Biochemist: The target is a TOBE domain-containing protein from an unclassified Nocardioides, possibly just one domain of it: RATGLLVTHDQSEALSLSDQVAVLRDGRLIQAGSPADVYLTPHDPELARFVGGATSLRGLAGSGRSATCALGPVTMTHPASADEVILVIRPDQVVLDPGGVEARVDEVSFYGHDAAIRLSVAGAALVARVAGPTAPAAGDHVRIGVRGAVHAYPAPVRD

The starting design is a minibinder of 74 residues: MKLIDIKEHLVKLFGEDSEKASKILTYIIIQLDSGENPEKSVKKLRKFFKKIGVEEKATEEILSLFEKYVKENQ

Where do they meet?

Structural biologist: All the structures and effects we discuss are a model's predictions, plausible but never checked by experiment. The site is a patch of strands and loops. On binder helix 1, L3, I4 and K7 gather around target L60. On helix 2, L25, T26, I29 and I30 cover a largely nonpolar surface that includes target T68, C69, A70, G72 and V121. Binder D33 forms a salt bridge with target R58, which also hydrogen-bonds to binder Y69. This design is our template until a better variant replaces it.

Biochemist: Binder S22, in helix 2, has no stable contact with the target. Does S to L at position 22 weaken binding?

Structural biologist: Yes, it is predicted to. The leucine reaches target P73, but binder I30 loses target A122, so the added nonpolar contact may come at a cost farther along the helix.

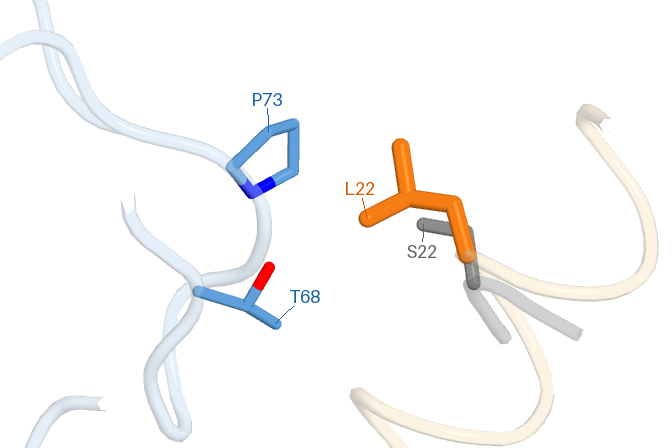
S to L at position 22 near target T68 and P73, with the old side chain gray, the new one orange and target residues blue. Here and below, any dashes link polar atoms that lie close in one sampled model; the description keeps to bonds found in a majority of the models.

Biochemist: Q31, on the same helix, also lacks a lasting partner. Would Q to I at position 31 hurt the binder's grip?

Structural biologist: Yes, it would weaken predicted binding. The isoleucine finds no partner either, and binder I30 loses target V121, perhaps because the helix settles differently.

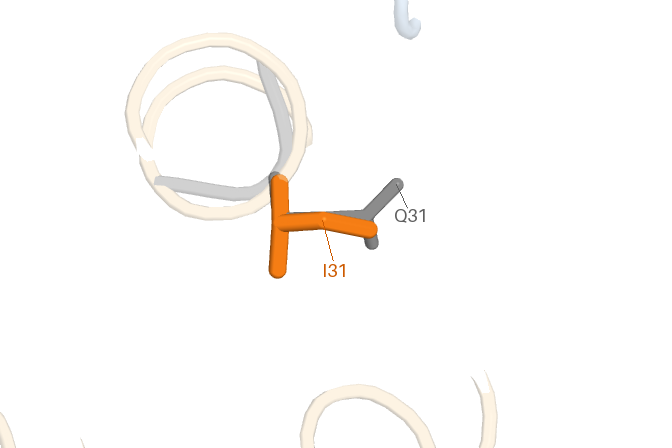
Q to I at position 31, with no target residue near enough to draw.

Biochemist: Binder I29 rests against target T68, C69 and A70. Will I to T at position 29 let the binder engage more strongly?

Structural biologist: No, far less strongly in the model, which cannot place this variant reliably. Threonine keeps the branched shape but is smaller and polar, probably a poor match for this patch.

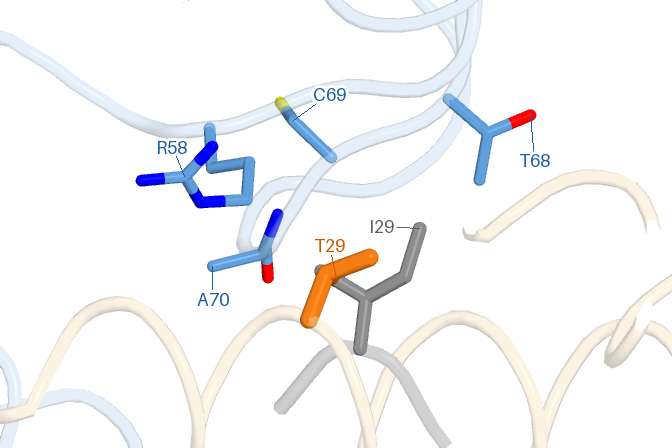
I to T at position 29, with target R58, T68, C69 and A70.

Biochemist: Binder I4 touches target L60 and D83, while I24 in helix 2 has no regular contact. Is complex formation favoured or disfavoured by I to R at position 4 with I to V at position 24?

Structural biologist: Favoured, by prediction, and this becomes the template. R4 gives up target L60 but forms a salt bridge with D83. Binder I30 loses target A122, and binder K51 approaches the similarly charged target R143. Pairing arginine with an acid plausibly outweighs those costs, though neither mutation appears alone.

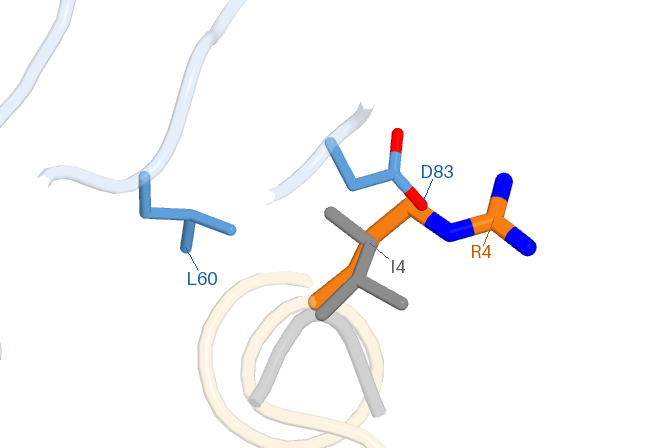
I to R at position 4, with target L60 and D83.

Biochemist: Binder I30 now sits against target A70, V101 and V121. Does I to L at position 30 weaken binding?

Structural biologist: Yes, computed binding falls. Leucine keeps target A70 and V121 but trades V101 for A122. The side chains are equal in size, so shape probably matters here.

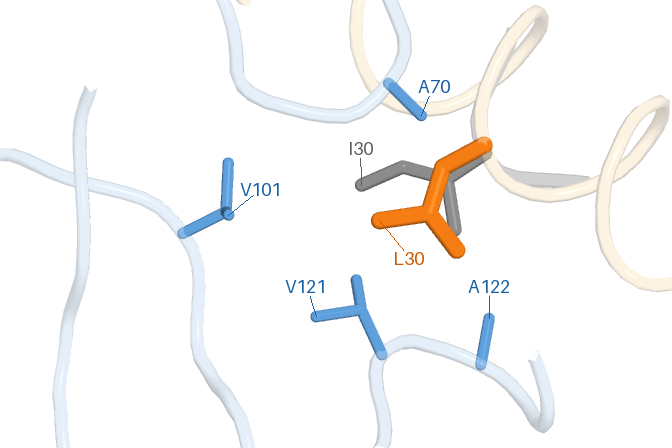
I to L at position 30, with target A70, V101, V121 and A122.

Biochemist: Beside I30, binder I29 now also reaches target R58. In helix 4, Y69 grazes target R58, E84 and R158, and N73 grazes R158. Would it hurt the grip to combine I to V at position 29, I to K at 30, Y to A at 69 and N to R at 73?

Structural biologist: Yes, predicted binding would be much weaker, with no dependable docking. Trimming position 29 and putting a charge on a nonpolar surface are both suspects, but the effects cannot be separated.

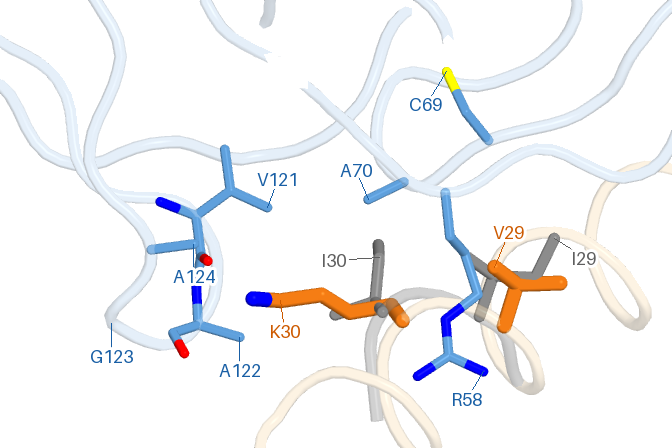
I to K at position 30 and I to V at 29, overlaid on the template's pose, with target R58, C69, A70, V121, A122, G123 and A124.

Biochemist: Given that I29 spans target R58, T68, C69 and A70, will I to A at position 29 make engagement stronger?

Structural biologist: No, it is expected to be far weaker, and the binder's placement becomes uncertain. Alanine adds no polarity, so together with threonine it suggests that this position needs nonpolar bulk.

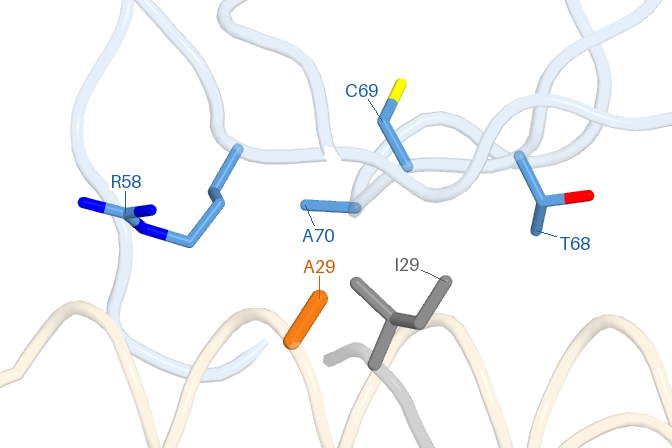
I to A at position 29, with target R58, T68, C69 and A70.

Biochemist: Binder L25 lies on target L60 and T68, and I30 on A70, V101 and V121. Is the complex favoured or disfavoured by L to K at position 25 with I to L at 30?

Structural biologist: Strongly disfavoured in the model. K25 only skims the old partners, and L30 holds target A70 and A122 but neither valine. Helix 1 gains contacts, including a salt bridge from K7 to target D83, without rescuing it. The drop exceeds that for L30 alone, which suggests the lysine adds harm by loosening nonpolar packing.

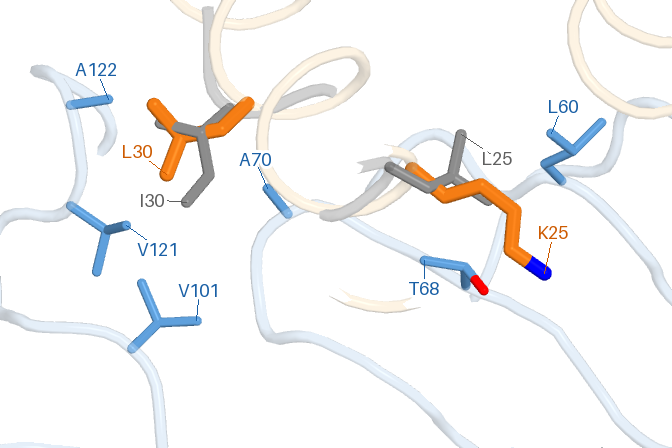
L to K at position 25 and I to L at 30, with target L60, T68, A70, V101, V121 and A122.

Biochemist: Binder L3 and K7 touch target L60, R4 pairs with target D83, and I30 covers the patch around target V121. Does binding weaken with L to Y at position 3, R to N at 4, K to I at 7 and I to Y at 30?

Structural biologist: Yes, greatly, according to the prediction, and no trustworthy arrangement emerges. Asparagine cannot keep the salt bridge and the tyrosines may crowd the interface, but those are inferences from chemistry alone.

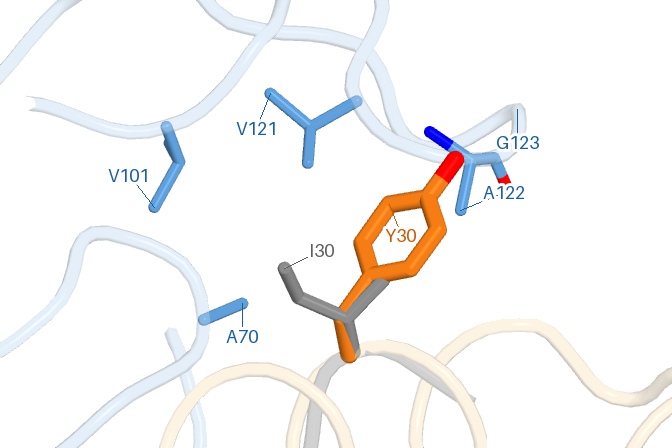
I to Y at position 30, overlaid on the template's pose, with target A70, V101, V121, A122 and G123.

Biochemist: Binder R4 and D33 form salt bridges with target D83 and R58, while L32 brushes target R58 and N73 brushes R158. Would the grip suffer from R to H at position 4, L to W at 32, D to Q at 33 and N to Y at 73?

Structural biologist: Yes, modelled binding would drop sharply. W32 leans on target R58, Q33 hydrogen-bonds to its backbone, and Y73 meets target R158, but H4 hardly reaches target L60 or D83. Both salt bridges disappear, and the new contacts seem unable to replace them.

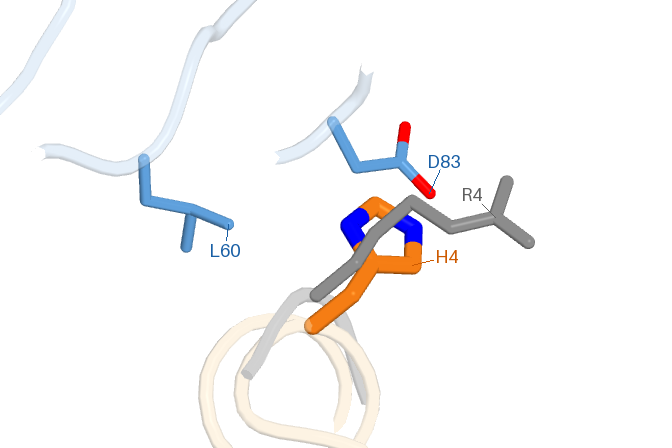
R to H at position 4, with target L60 and D83.

Biochemist: Besides those bridges, binder T26 covers target G72 and I29 the stretch around target C69. Will the binder engage more strongly with R to Y at position 4, T to P at 26, I to V at 29 and D to F at 33?

Structural biologist: No, much less strongly by prediction, with no convincing bound position. The same charges are removed, and proline may distort helix 2, though no single mutation can be blamed.

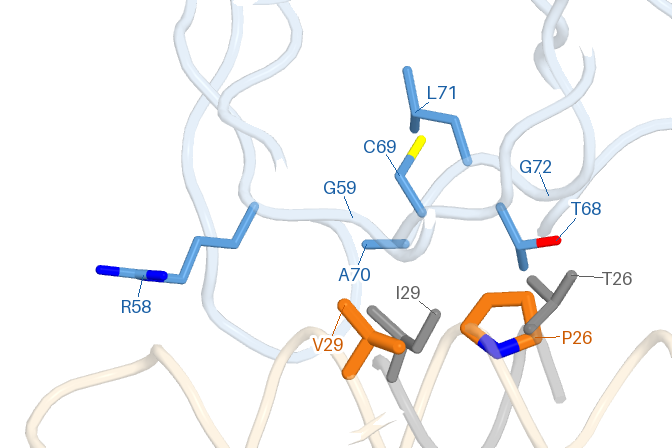
I to V at position 29 and T to P at 26, with target R58, G59, T68, C69, A70, L71 and G72.

Biochemist: Take I30 alone, against target A70, V101 and V121. Is complex formation favoured or disfavoured by I to R at position 30?

Structural biologist: Disfavoured, the model says. Arginine hydrogen-bonds to the backbone of target A70 and touches A122, but leaves both valines. A long, charged side chain probably suits this nonpolar spot poorly.

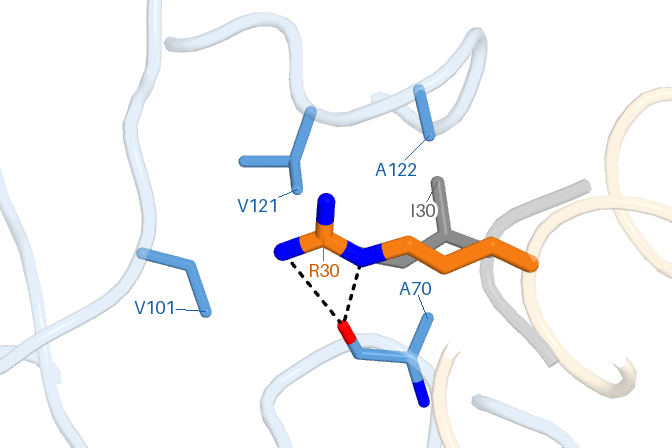
I to R at position 30, with target A70, V101, V121 and A122.

Biochemist: Binder S22 just grazes target P73, I30 occupies that same spot, and E55 in a loop and E56 in helix 4 have no settled contacts. Does binding weaken with S to L at position 22, I to A at 30, E to S at 55 and E to D at 56?

Structural biologist: No, predicted binding strengthens, and all four enter the template. L22 meets target P73, A30 keeps target A70, and S55 and D56 stay out of contact. Binder T26 gains target A70, and L3 gains packing and a backbone hydrogen bond with target E84. Binder L25 loses target L60, I29 loses target A70, and K51 moves clear of target R143. Since L22 alone hurt the starting design, a smaller residue at 30 may let the helix accommodate it, but no variant isolates that.

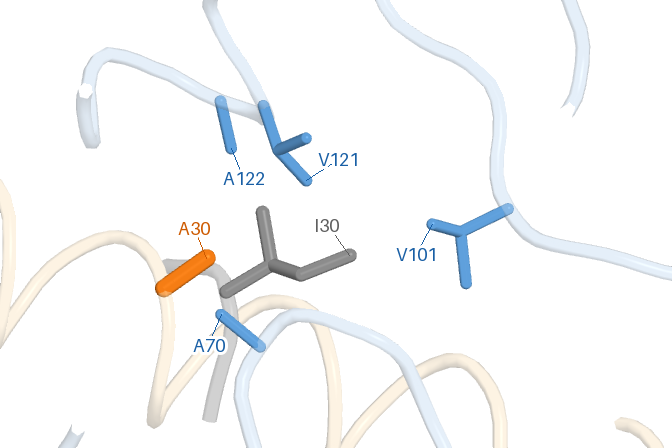
I to A at position 30, with target A70, V101, V121 and A122.

Biochemist: In this template, Q31 hydrogen-bonds to the backbone of target A122. Would Q to I at position 31 hurt the grip?

Structural biologist: No, it would improve the predicted grip, and it is carried forward. I31 rests on target A122 and binder S34 gains target A124, although binder Y69 loses its hydrogen bond to target R58. The same mutation hurt earlier, and the likely difference is that position 31 now lies within reach of the target.

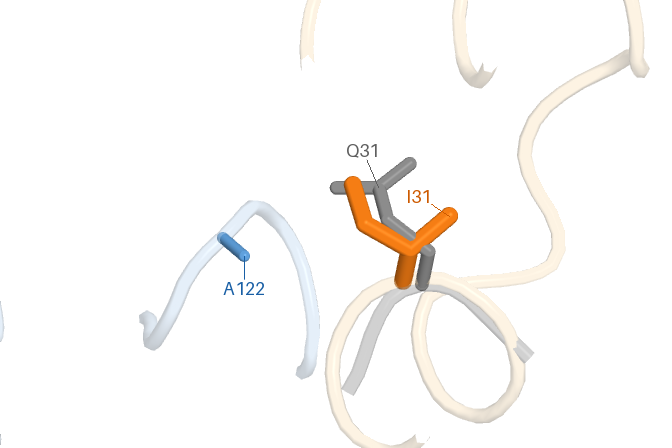
Q to I at position 31, with target A122.

Biochemist: Q74, at the binder's C terminus, has no persistent contact. Will Q to L at position 74 let it engage more strongly?

Structural biologist: No, about as strongly in the model, so the template keeps Q74. Leucine only brushes target R58, probably too lightly to matter.

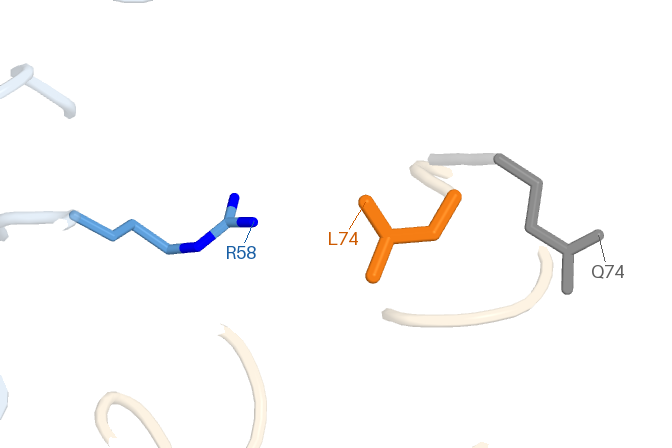
Q to L at position 74, with target R58.

Biochemist: Binder L25 contacts target T68, L32 contacts target R58, loop residue E36 skims target G123, and Q74 is free. Is the complex favoured or disfavoured by L to S at position 25, L to M at 32, E to P at 36 and Q to A at 74?

Structural biologist: Heavily disfavoured by prediction, with no reliable geometry to inspect. Losing nonpolar packing at 25 would fit the earlier lysine variant, but both change other positions too.

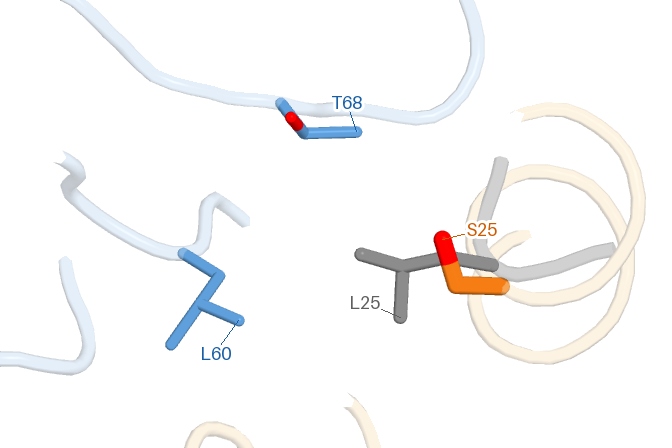
L to S at position 25, overlaid on the template's pose, with target L60 and T68.

Biochemist: Binder L32 lies along target R58, and S34 against target G123 and A124. Does L to F at position 32 with S to Q at 34 weaken binding?

Structural biologist: Yes, the computed loss is large. Both keep their partners, and Q34 adds a hydrogen bond to the backbone of target A122. However, binder I29 and D33 lose packing against target R58, and I31 loses target A122. One or both larger side chains may be pushing their neighbours away from the target.

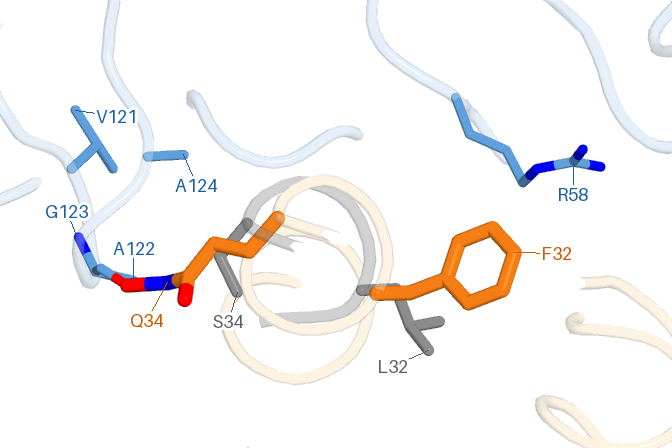
L to F at position 32 and S to Q at 34, with target R58, V121, A122, G123 and A124.

Biochemist: Binder T26 fits against target A70 and G72. Would T to L at position 26 hurt the grip?

Structural biologist: Yes, binding is expected to weaken. L26 keeps only target G72. Binder I29 regains target A70, but L22 loses target P73, and L25 and I29 lose target T68. Leucine may be too bulky for such a close approach to the loop.

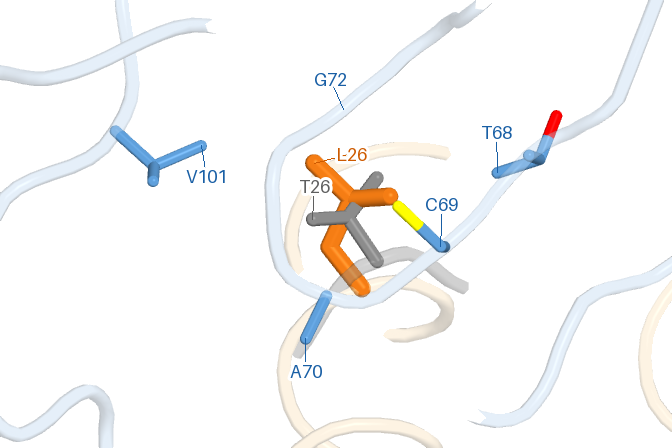
T to L at position 26, with target T68, C69, A70, G72 and V101.

Biochemist: Binder L3 holds target L60 and E84, and A30 touches target A70 and V121. Binder E36 grazes target G123, and K44 in helix 3 grazes A122 and G123. Will engagement be stronger with L to F at position 3, A to L at 30, E to D at 36 and K to V at 44?

Structural biologist: No, far weaker in the prediction, which leaves the binding mode unresolved. Added bulk at 3 or 30 could disturb the fit, but there are no contacts to confirm that.

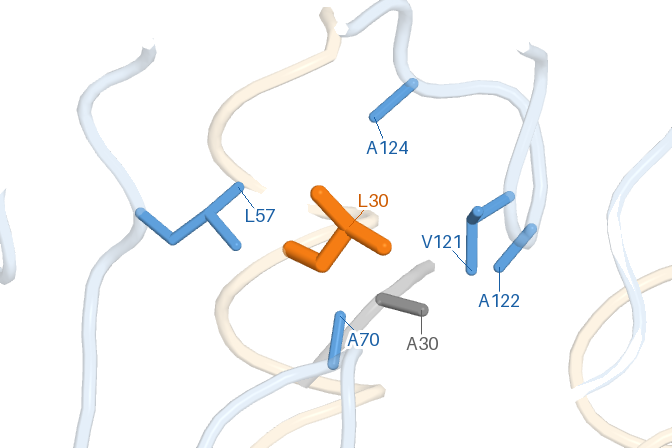
A to L at position 30, with target L57, A70, V121, A122 and A124.

Biochemist: Which design comes out best overall?

Structural biologist: The one carrying R4, L22, V24, A30, I31, S55 and D56, which has a confidently modelled interface and is predicted to bind far better than the start: MKLRDIKEHLVKLFGEDSEKALKVLTYIIAILDSGENPEKSVKKLRKFFKKIGVSDKATEEILSLFEKYVKENQ

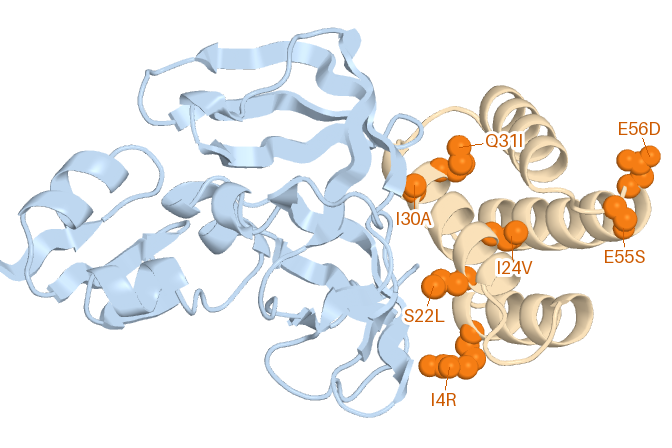
The whole final complex, with the target pale blue, the binder pale orange and side chains that differ from the start as orange spheres.

Biochemist: So what does this target want from a binder?

Structural biologist: The predictions favour a closely fitting, mostly nonpolar face on helix 2. The clearest case is isoleucine at 29, against target R58, T68 and C69. Around it, the best design places leucines at 22 and 25 against target P73 and T68, isoleucine at 31 against target A122, and leucine at 32 along target R58. Small side chains at 26, 30 and 34 appear to let the helix lie near the target's loops. These choices depend on context, since L22 and I31 each hurt the starting design.

The favoured design also matches charges, with binder R4 opposite target D83, D33 opposite target R58, and K51 opposite target E102, while binder L3 and K7 cover target L60. The predictions argue against shrinking position 29, and against leucine at 26 or leucine or arginine at 30. Less certainly, because those mutations come in groups, they discourage polar residues at 25, extra bulk at 32 and 34, and giving up the salt bridges at 4 and 33.